The starting design is a 63-residue minibinder that lays two helices against a largely helical surface of its target, a bacterial type I restriction endonuclease subunit R.

Target sequence, possibly a single domain: MEEQGRAAPYLLSIGERAEEIRRRFEERLIESQQALQELEDLVRQLREAEEERRSKMGDLSDRPYAPQAFAVEWWLRTHQVPAEEARAVAQKMEDAFAALPHWMSSRKQEGELRTALYKALLAAGISEVVAWADAILNLLRRAAQ

Starting binder: MSERFRKLLEELYNIITEVFQLISEYAKEKGQPELVKRVGELHEELKEVIEEIIEEEEEEEAQ

Predicted structure:
Amino acid sequence: MEEQGRAAPYLLSIGERAEEIRRRFEERLIESQQALQELEDLVRQLREAEEERRSKMGDLSDRPYAPQAFAVEWWLRTHQVPAEEARAVAQKMEDAFAALPHWMSSRKQEGELRTALYKALLAAGISEVVAWADAILNLLRRAAQ
Amino acid sequence: MSERFRKLLEELYNIITEVFQLISEYAKEKGQPELVKRVGELHEELKEVIEEIIEEEEEEEAQ
């Protein structure tokens, strides 16, 4: 729990995508070249995410690093959301996470957080808000364990 | 670097490496040497990314 702030949630997200690529390849849902292209994209995303994480924690930042919002951003990017839209969702969620620090243990705060996430996802053009919010919040709960 | 962060990073490397190995084995069976080479190149790129992350974290801890 105390170590979730070191971008652990985003590493779990990338790992889940790698396992999905493996499963689809083993099940013949994608061919070798497609699987390799998706893995190449993941490797580049890992590098880009780490560079961005470090810049937000550098001397130029006046705020503590917001690992939950960062993980939301990179979950979306690994799920084909364009970078601009993923960043916009994460920015809205940074404020929500700060306002609702007990969302994992308070049903009321969790409901308020979900509402903020639904609104942010809708604003980014994502219609499957219930399924995507469930996946994102479950990832964050897993990372906290 | 925290132990949990390092453990998760190593697990990520292992997961992706296993997928590379599966693709490489399939490509060898199909006689696709260009694909085997591409897998190897990407695997080295992953190693470099992981090593850079580890080095940067160790430098930050030393400061």

The binder's first helix runs from Arg4, beside the target's C-terminal end, to Tyr26, against target Phe25, making mostly nonpolar contacts. The second crosses target Leu36, Val43 and Leu46 and ends in glutamates that face target arginines.

All structures and outcomes here are computed, and none has been confirmed by experiment. Each candidate is made from and compared with the reference, the best design so far. Residues belong to the binder unless marked as the target's.

## Candidate 1

Ser2, in a loop, grazes target Glu3, and Ile23 rests on target Phe25 and Ala35. With Ser2 to Tyr and Ile23 to Gln, is the design predicted to bind less well?

Prediction: Yes, far less well. No reliable binding pose emerges, so there are no new contacts to read. A polar amide may suit the nonpolar patch at target Phe25 poorly, but either replacement could be responsible.

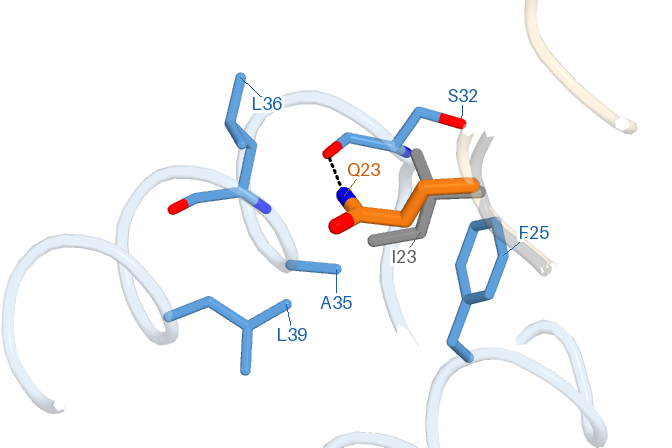
Ile23 to Gln, with the old side chain gray, the new one orange, and target residues including Phe25 and Ala35 blue. In every panel, a dashed line is a polar contact in that particular model; some don't hold up in repeat predictions, and the text doesn't count them.

## Candidate 2

Glu57, late in the second helix, forms salt bridges with target Arg6 and Arg53 but lies near the like-charged target Glu50. Gain, loss or no change from Glu57 to Gln?

Prediction: No real change, and the starting design remains the reference. Gln57 only brushes target Glu50 and Arg53. Removing the charge may give up attraction and relieve repulsion in similar measure.

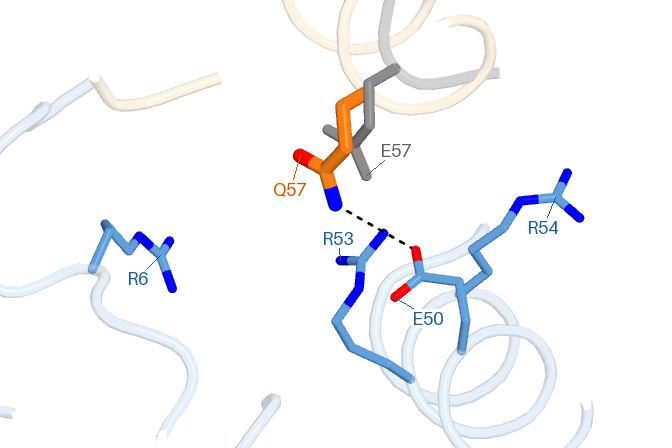
Glu57 to Gln beside target Arg6, Glu50, Arg53 and Arg54.

## Candidate 3

In the first helix, Leu9 touches target Leu11, and Val19 meets target Arg22 and Leu39. What is the expected binding outcome of Leu9 to Arg with Val19 to Pro?

Prediction: Probably greatly diminished binding. Arg9 finds no steady partner, while Pro19 lies against target Ala18 and Arg22. Other contacts rearrange, with Phe5 leaving target Leu11 and Leu12 leaving target Ile14. Proline lacks the backbone NH that helical hydrogen bonding needs and may distort the helix, though the new charge at position 9 could also hurt.

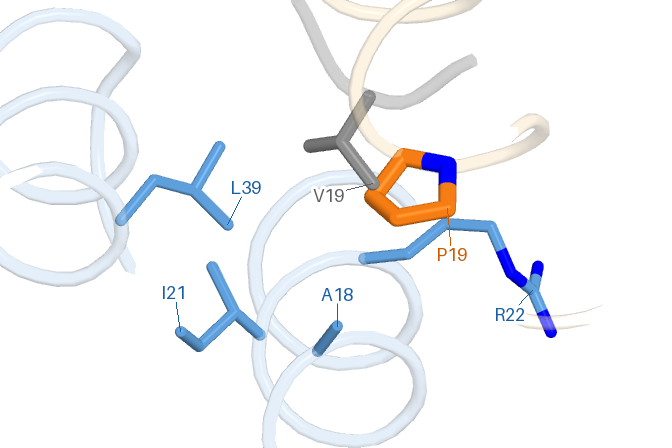
Val19 to Pro among target Ala18, Ile21, Arg22 and Leu39.

## Candidate 4

Midway along the first helix, Ile16 scarcely reaches target Ala18 and Leu39, while Val19 sits against target Arg22 and Leu39. What do Ile16 to Phe and Val19 to Ala do to the modelled interaction?

Prediction: They tighten it, and this candidate becomes the reference. Phe16 reaches target Ile14, Ala18, Leu39, Leu42 and Val43. Ala19 keeps the valine's partners, although Glu18 loses a salt bridge to target Arg22. The ring probably fills a hydrophobic groove that isoleucine leaves partly empty, and alanine one turn away may make room, but neither replacement is tested alone.

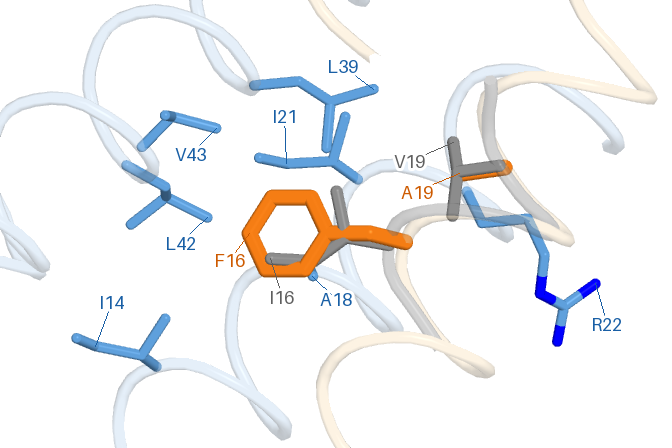
Ile16 to Phe and Val19 to Ala with target Ile14, Ala18, Arg22, Leu39, Leu42 and Val43.

## Candidate 5

Glu18 now lies near the like-charged target Glu19. Arg38, in the second helix, leans on target Leu36 and pairs with target Glu40. Would the binder be expected to bind better or worse after Glu18 to Gln and Arg38 to Leu?

Prediction: Neither, it should be similar, and the reference stays. Gln18 skims target Glu19 and Arg22, and Leu38 hardly meets target Leu36. Either the lost salt bridge matters little, or reduced repulsion at position 18 offsets it.

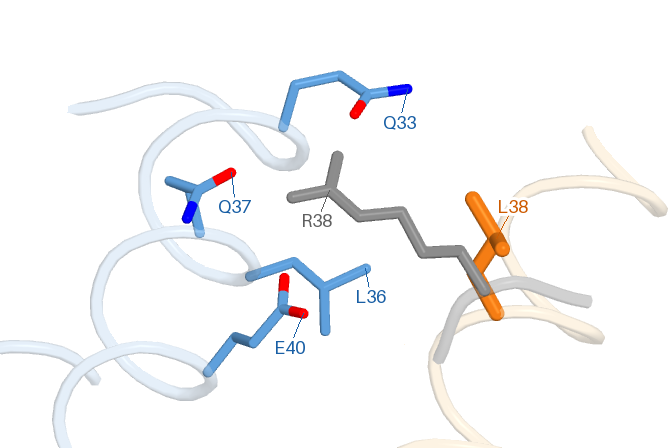
Arg38 to Leu near target Gln33, Leu36, Gln37 and Glu40.

## Candidate 6

Met1, at the binder's tip, contacts target Gln4, and Leu9 rests on target Leu11. Is the variant with Met1 to His and Leu9 to Ile predicted to bind less well than the reference?

Prediction: No, about as well, and neither replacement is kept. His1 has no lasting contact, while Ile9 still meets target Leu11. Another aliphatic side chain appears able to do the leucine's job, and the methionine contact seems dispensable.

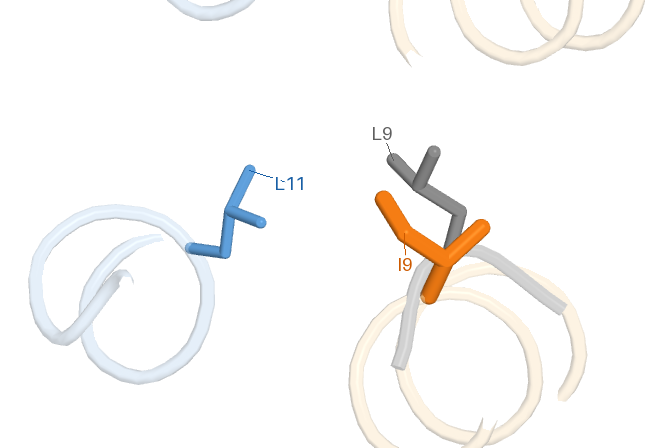
Leu9 to Ile next to target Leu11.

## Candidate 7

Ile15 in the first helix covers target Gly15, Ala18 and Glu19, and Val39 in the second touches target Leu36. Gain, loss or no change from Ile15 to Asn with Val39 to Trp?

Prediction: Loss. Asn15 hydrogen-bonds to the backbone of target Gly15, and Trp39 spreads over target Ala35, Leu36 and Leu39, but Leu46 parts from target Val43. The new bond may not repay the loss of nonpolar cover, or the bulky tryptophan may shift the second helix.

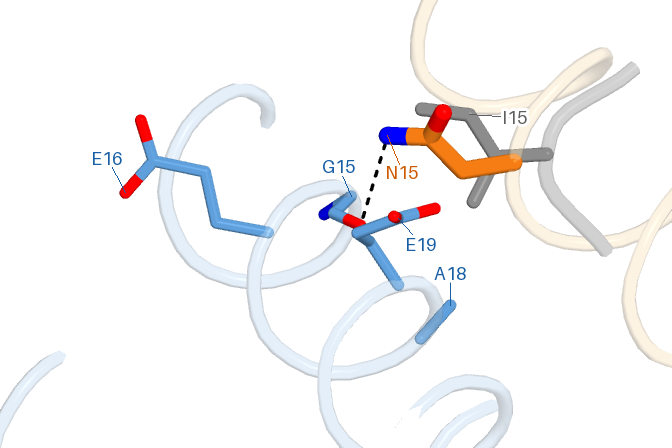
Ile15 to Asn against target Gly15, Glu16, Ala18 and Glu19.

## Candidate 8

Phe20, one turn beyond Phe16, lies on target Leu36 and Leu39. What is the expected binding outcome of Phe20 to Leu?

Prediction: Probably improved binding, so Leu20 joins Phe16 and Ala19 in the reference. Leu20 retains only target Leu39, while Ala19 loses that same partner and Leu46 loses target Val43. These contacts do not explain the gain. Possibly leucine fits beside Phe16 with less crowding than a second ring.

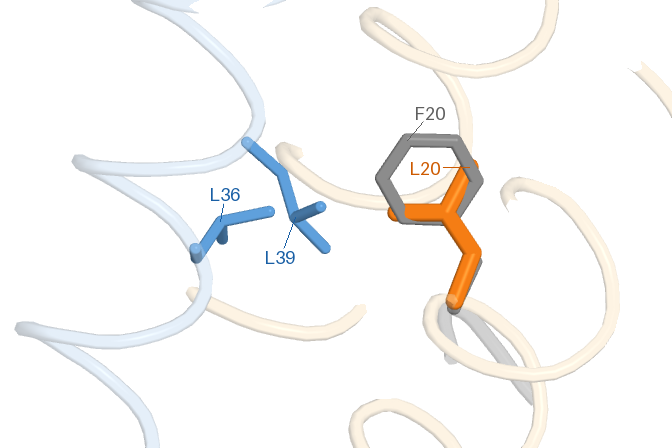
Phe20 to Leu beside target Leu36 and Leu39.

## Candidate 9

Leu22, late in the first helix, nestles against target Arg22, Phe25 and Glu26. What does Leu22 to Ala do to the modelled interaction?

Prediction: It loosens the interaction. Ala22 reaches only target Phe25, and farther off, Arg4 loses its bond to target Arg142 and Glu57 its bridge to target Arg6. A methyl group is probably too short to cover the surface that leucine buries.

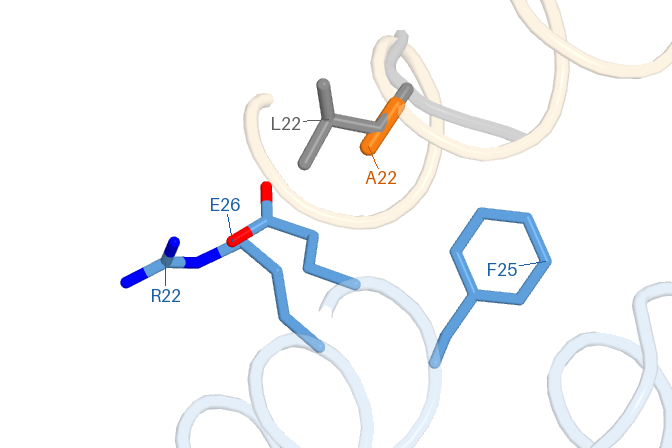
Leu22 to Ala with target Arg22, Phe25 and Glu26.

## Candidate 10

Tyr26 rests on target Phe25, and at the opposite end of the interface Glu60 pairs with target Arg6. Would predicted binding be better or worse after Tyr26 to Glu and Glu60 to Leu?

Prediction: Worse, apparently. Glu26 still touches target Phe25 and adds a salt bridge to target Arg28 and a hydrogen bond to target Ser32. Leu60 trades the charge pair for contact with target Met57. These additions seem not to make up for losing the aromatic ring, the pairing with target Arg6, or both.

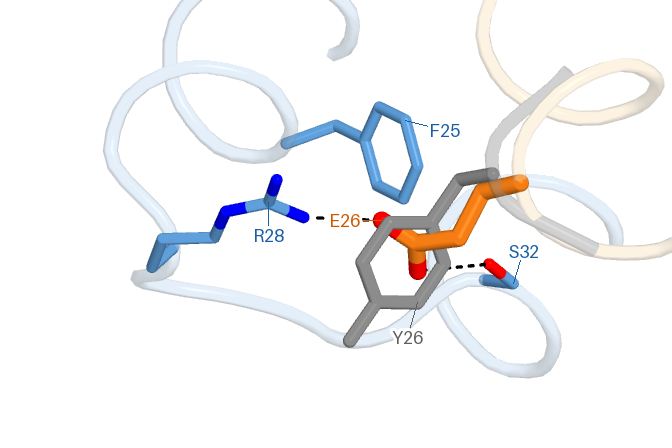
Tyr26 to Glu near target Phe25, Arg28 and Ser32.

## Candidate 11

Leu9 contacts target Leu11, and Leu12, a turn along, meets target Ile14 and Leu46. With Leu9 to Gln and Leu12 to Met, is the design expected to bind less well?

Prediction: Yes, less well. Gln9 only grazes target Leu11, and Met12 settles on target Leu11, Ile14 and Gly15, giving up target Leu46. A nonpolar preference at position 9 would fit the arginine and isoleucine results too, but the methionine may share the blame.

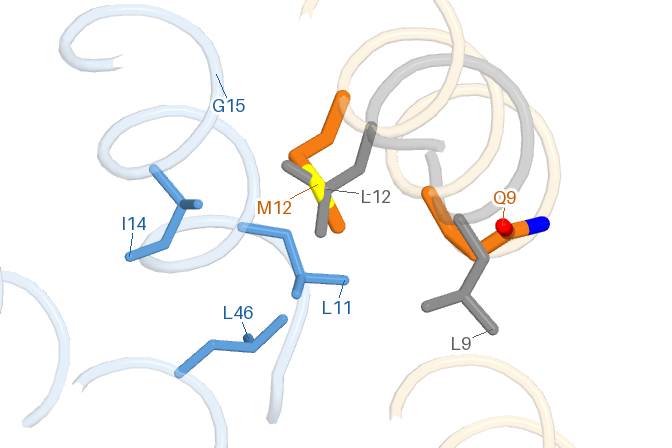
Leu12 to Met and Leu9 to Gln with target Leu11, Ile14, Gly15 and Leu46.

## Candidate 12

Leu8 in the first helix lies against target Leu12, and Glu45 in the second against target Val43. Gain, loss or no change from Leu8 to Lys with Glu45 to Lys?

Prediction: Loss. Lys8 hydrogen-bonds to the backbone of target Ala143, while Arg4 loses its bonds to target Arg142 and Ala143. Lys45 scarcely reaches target Val43. Lys8 may displace Arg4, and reduced packing at either replaced position could add to the cost.

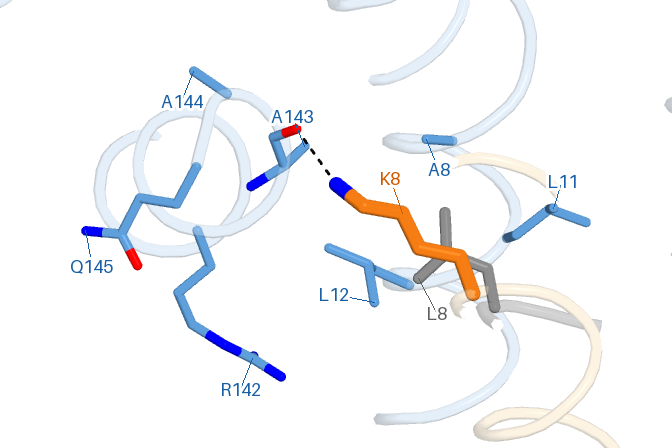
Leu8 to Lys near target Leu11, Leu12, Arg142 and Ala143.

## Candidate 13

Arg4, early in the first helix, hydrogen-bonds to the backbone of target Arg142, Ala143 and Gln145. What is the expected binding outcome of Arg4 to Leu?

Prediction: Probably diminished binding. Leu4 makes no stable contact. The C-terminal end of a helix exposes carbonyl oxygens that suit a positively charged hydrogen-bond donor, so leucine likely removes an anchor there.

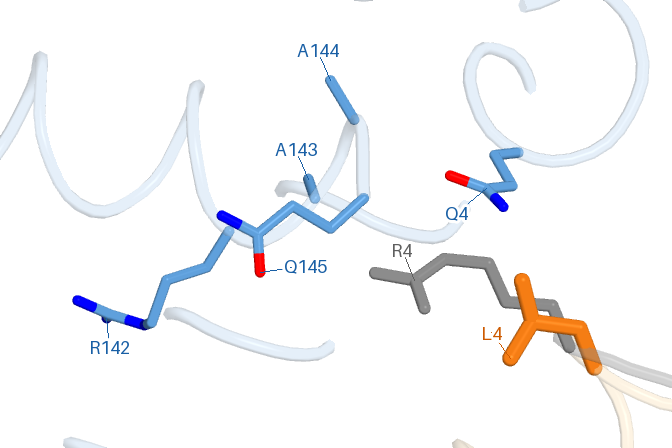
Arg4 to Leu beside target Gln4 and target Arg142 through Gln145.

## Candidate 14

Glu60, near the end of the second helix, forms a salt bridge with target Arg6. What does Glu60 to Gln do to the modelled interaction?

Prediction: It loosens the interaction. Gln60 merely brushes target Met57. Because glutamine is similar in size but neutral, the charge appears to matter, which also fits the earlier candidate carrying leucine here.

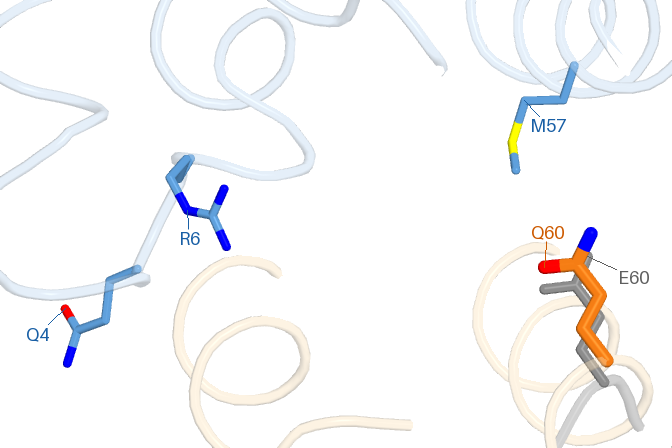
Glu60 to Gln with target Gln4, Arg6 and Met57.

## Candidate 15

Leu20, in the first helix, touches target Leu39. Would the binder be expected to bind better or worse after Leu20 to Val?

Prediction: Worse, it seems. Val20 has no steady target contact, and Arg4 loses its bonds to target Arg142 and Gln145. Valine is probably too short, and its branching close to the backbone is less favorable in a helix. With phenylalanine also behind leucine, an intermediate size seems to fit best.

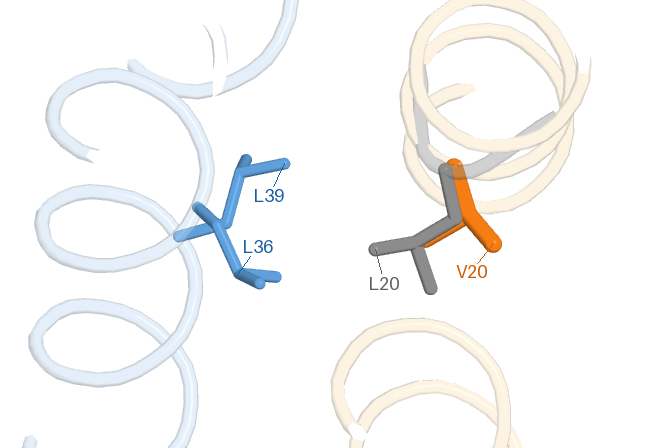
Leu20 to Val beside target Leu36 and Leu39.

## Candidate 16

Gln32, in the loop between the helices, has no regular target partner, while Arg38 touches target Leu36 and pairs with target Glu40. Is the variant with Gln32 to Glu and Arg38 to Lys predicted to bind less well?

Prediction: Yes, less well. Glu32 stays unengaged, and Lys38 keeps target Leu36 but loses the salt bridge. That loss is tolerated in the candidate with Leu38, so it is not a sufficient explanation. Glu45 now approaches target Glu40, which may add repulsion, but the cause remains uncertain.

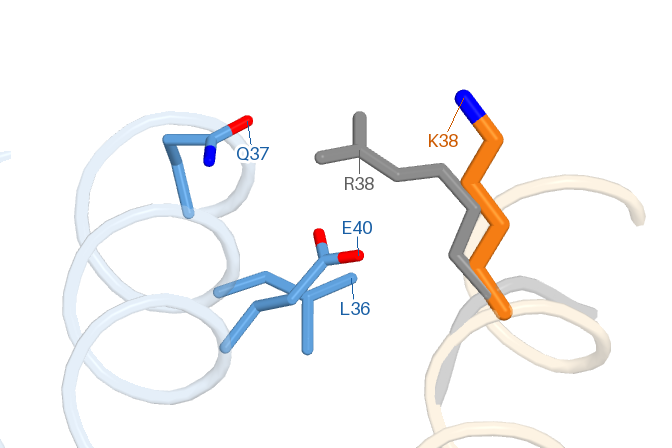
Arg38 to Lys near target Leu36, Gln37 and Glu40.

## The resulting design

The best design overall is candidate 8, which carries Ile16 to Phe, Val19 to Ala and Phe20 to Leu. It is predicted to bind far better than the starting design, with a confidently modelled interface.

Final binder: MSERFRKLLEELYNIFTEALQLISEYAKEKGQPELVKRVGELHEELKEVIEEIIEEEEEEEAQ

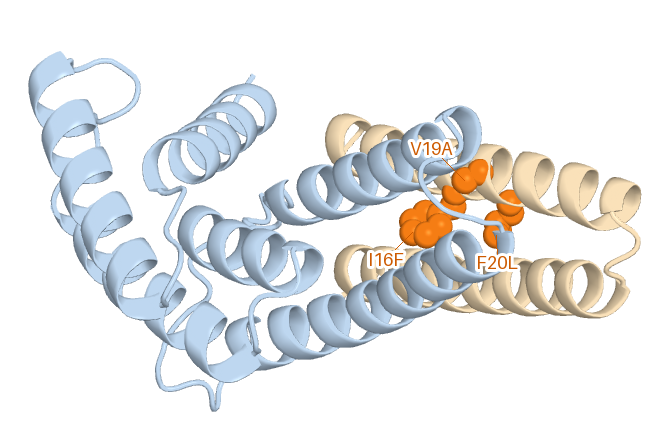
The whole final complex, with the target pale blue, the binder pale orange, and side chains that differ from the start as orange spheres.

## What the target wants

The predictions favor a hydrophobic center with well-matched sizes. Phe16, together with a small Ala19, reaches the groove lined by target Ile14, Ala18, Leu39, Leu42 and Val43. Leucine suits position 20 better than a ring or a shorter branch, and position 22 better than alanine. Paired replacements also suggest, less directly, keeping nonpolar side chains at 8, 9, 12, 15 and 23 and an aromatic one at 26.

At the edge of the interface, the predictions favor Arg4 donating hydrogen bonds to the target's C-terminal backbone and a negative Glu60 facing target Arg6, whereas the charge at 57 appears optional. They argue against polar groups on the hydrophobic face, proline within the first helix and possibly great bulk at 39. An added contact or hydrogen bond does not by itself mean better predicted binding, especially when it comes at the expense of existing packing.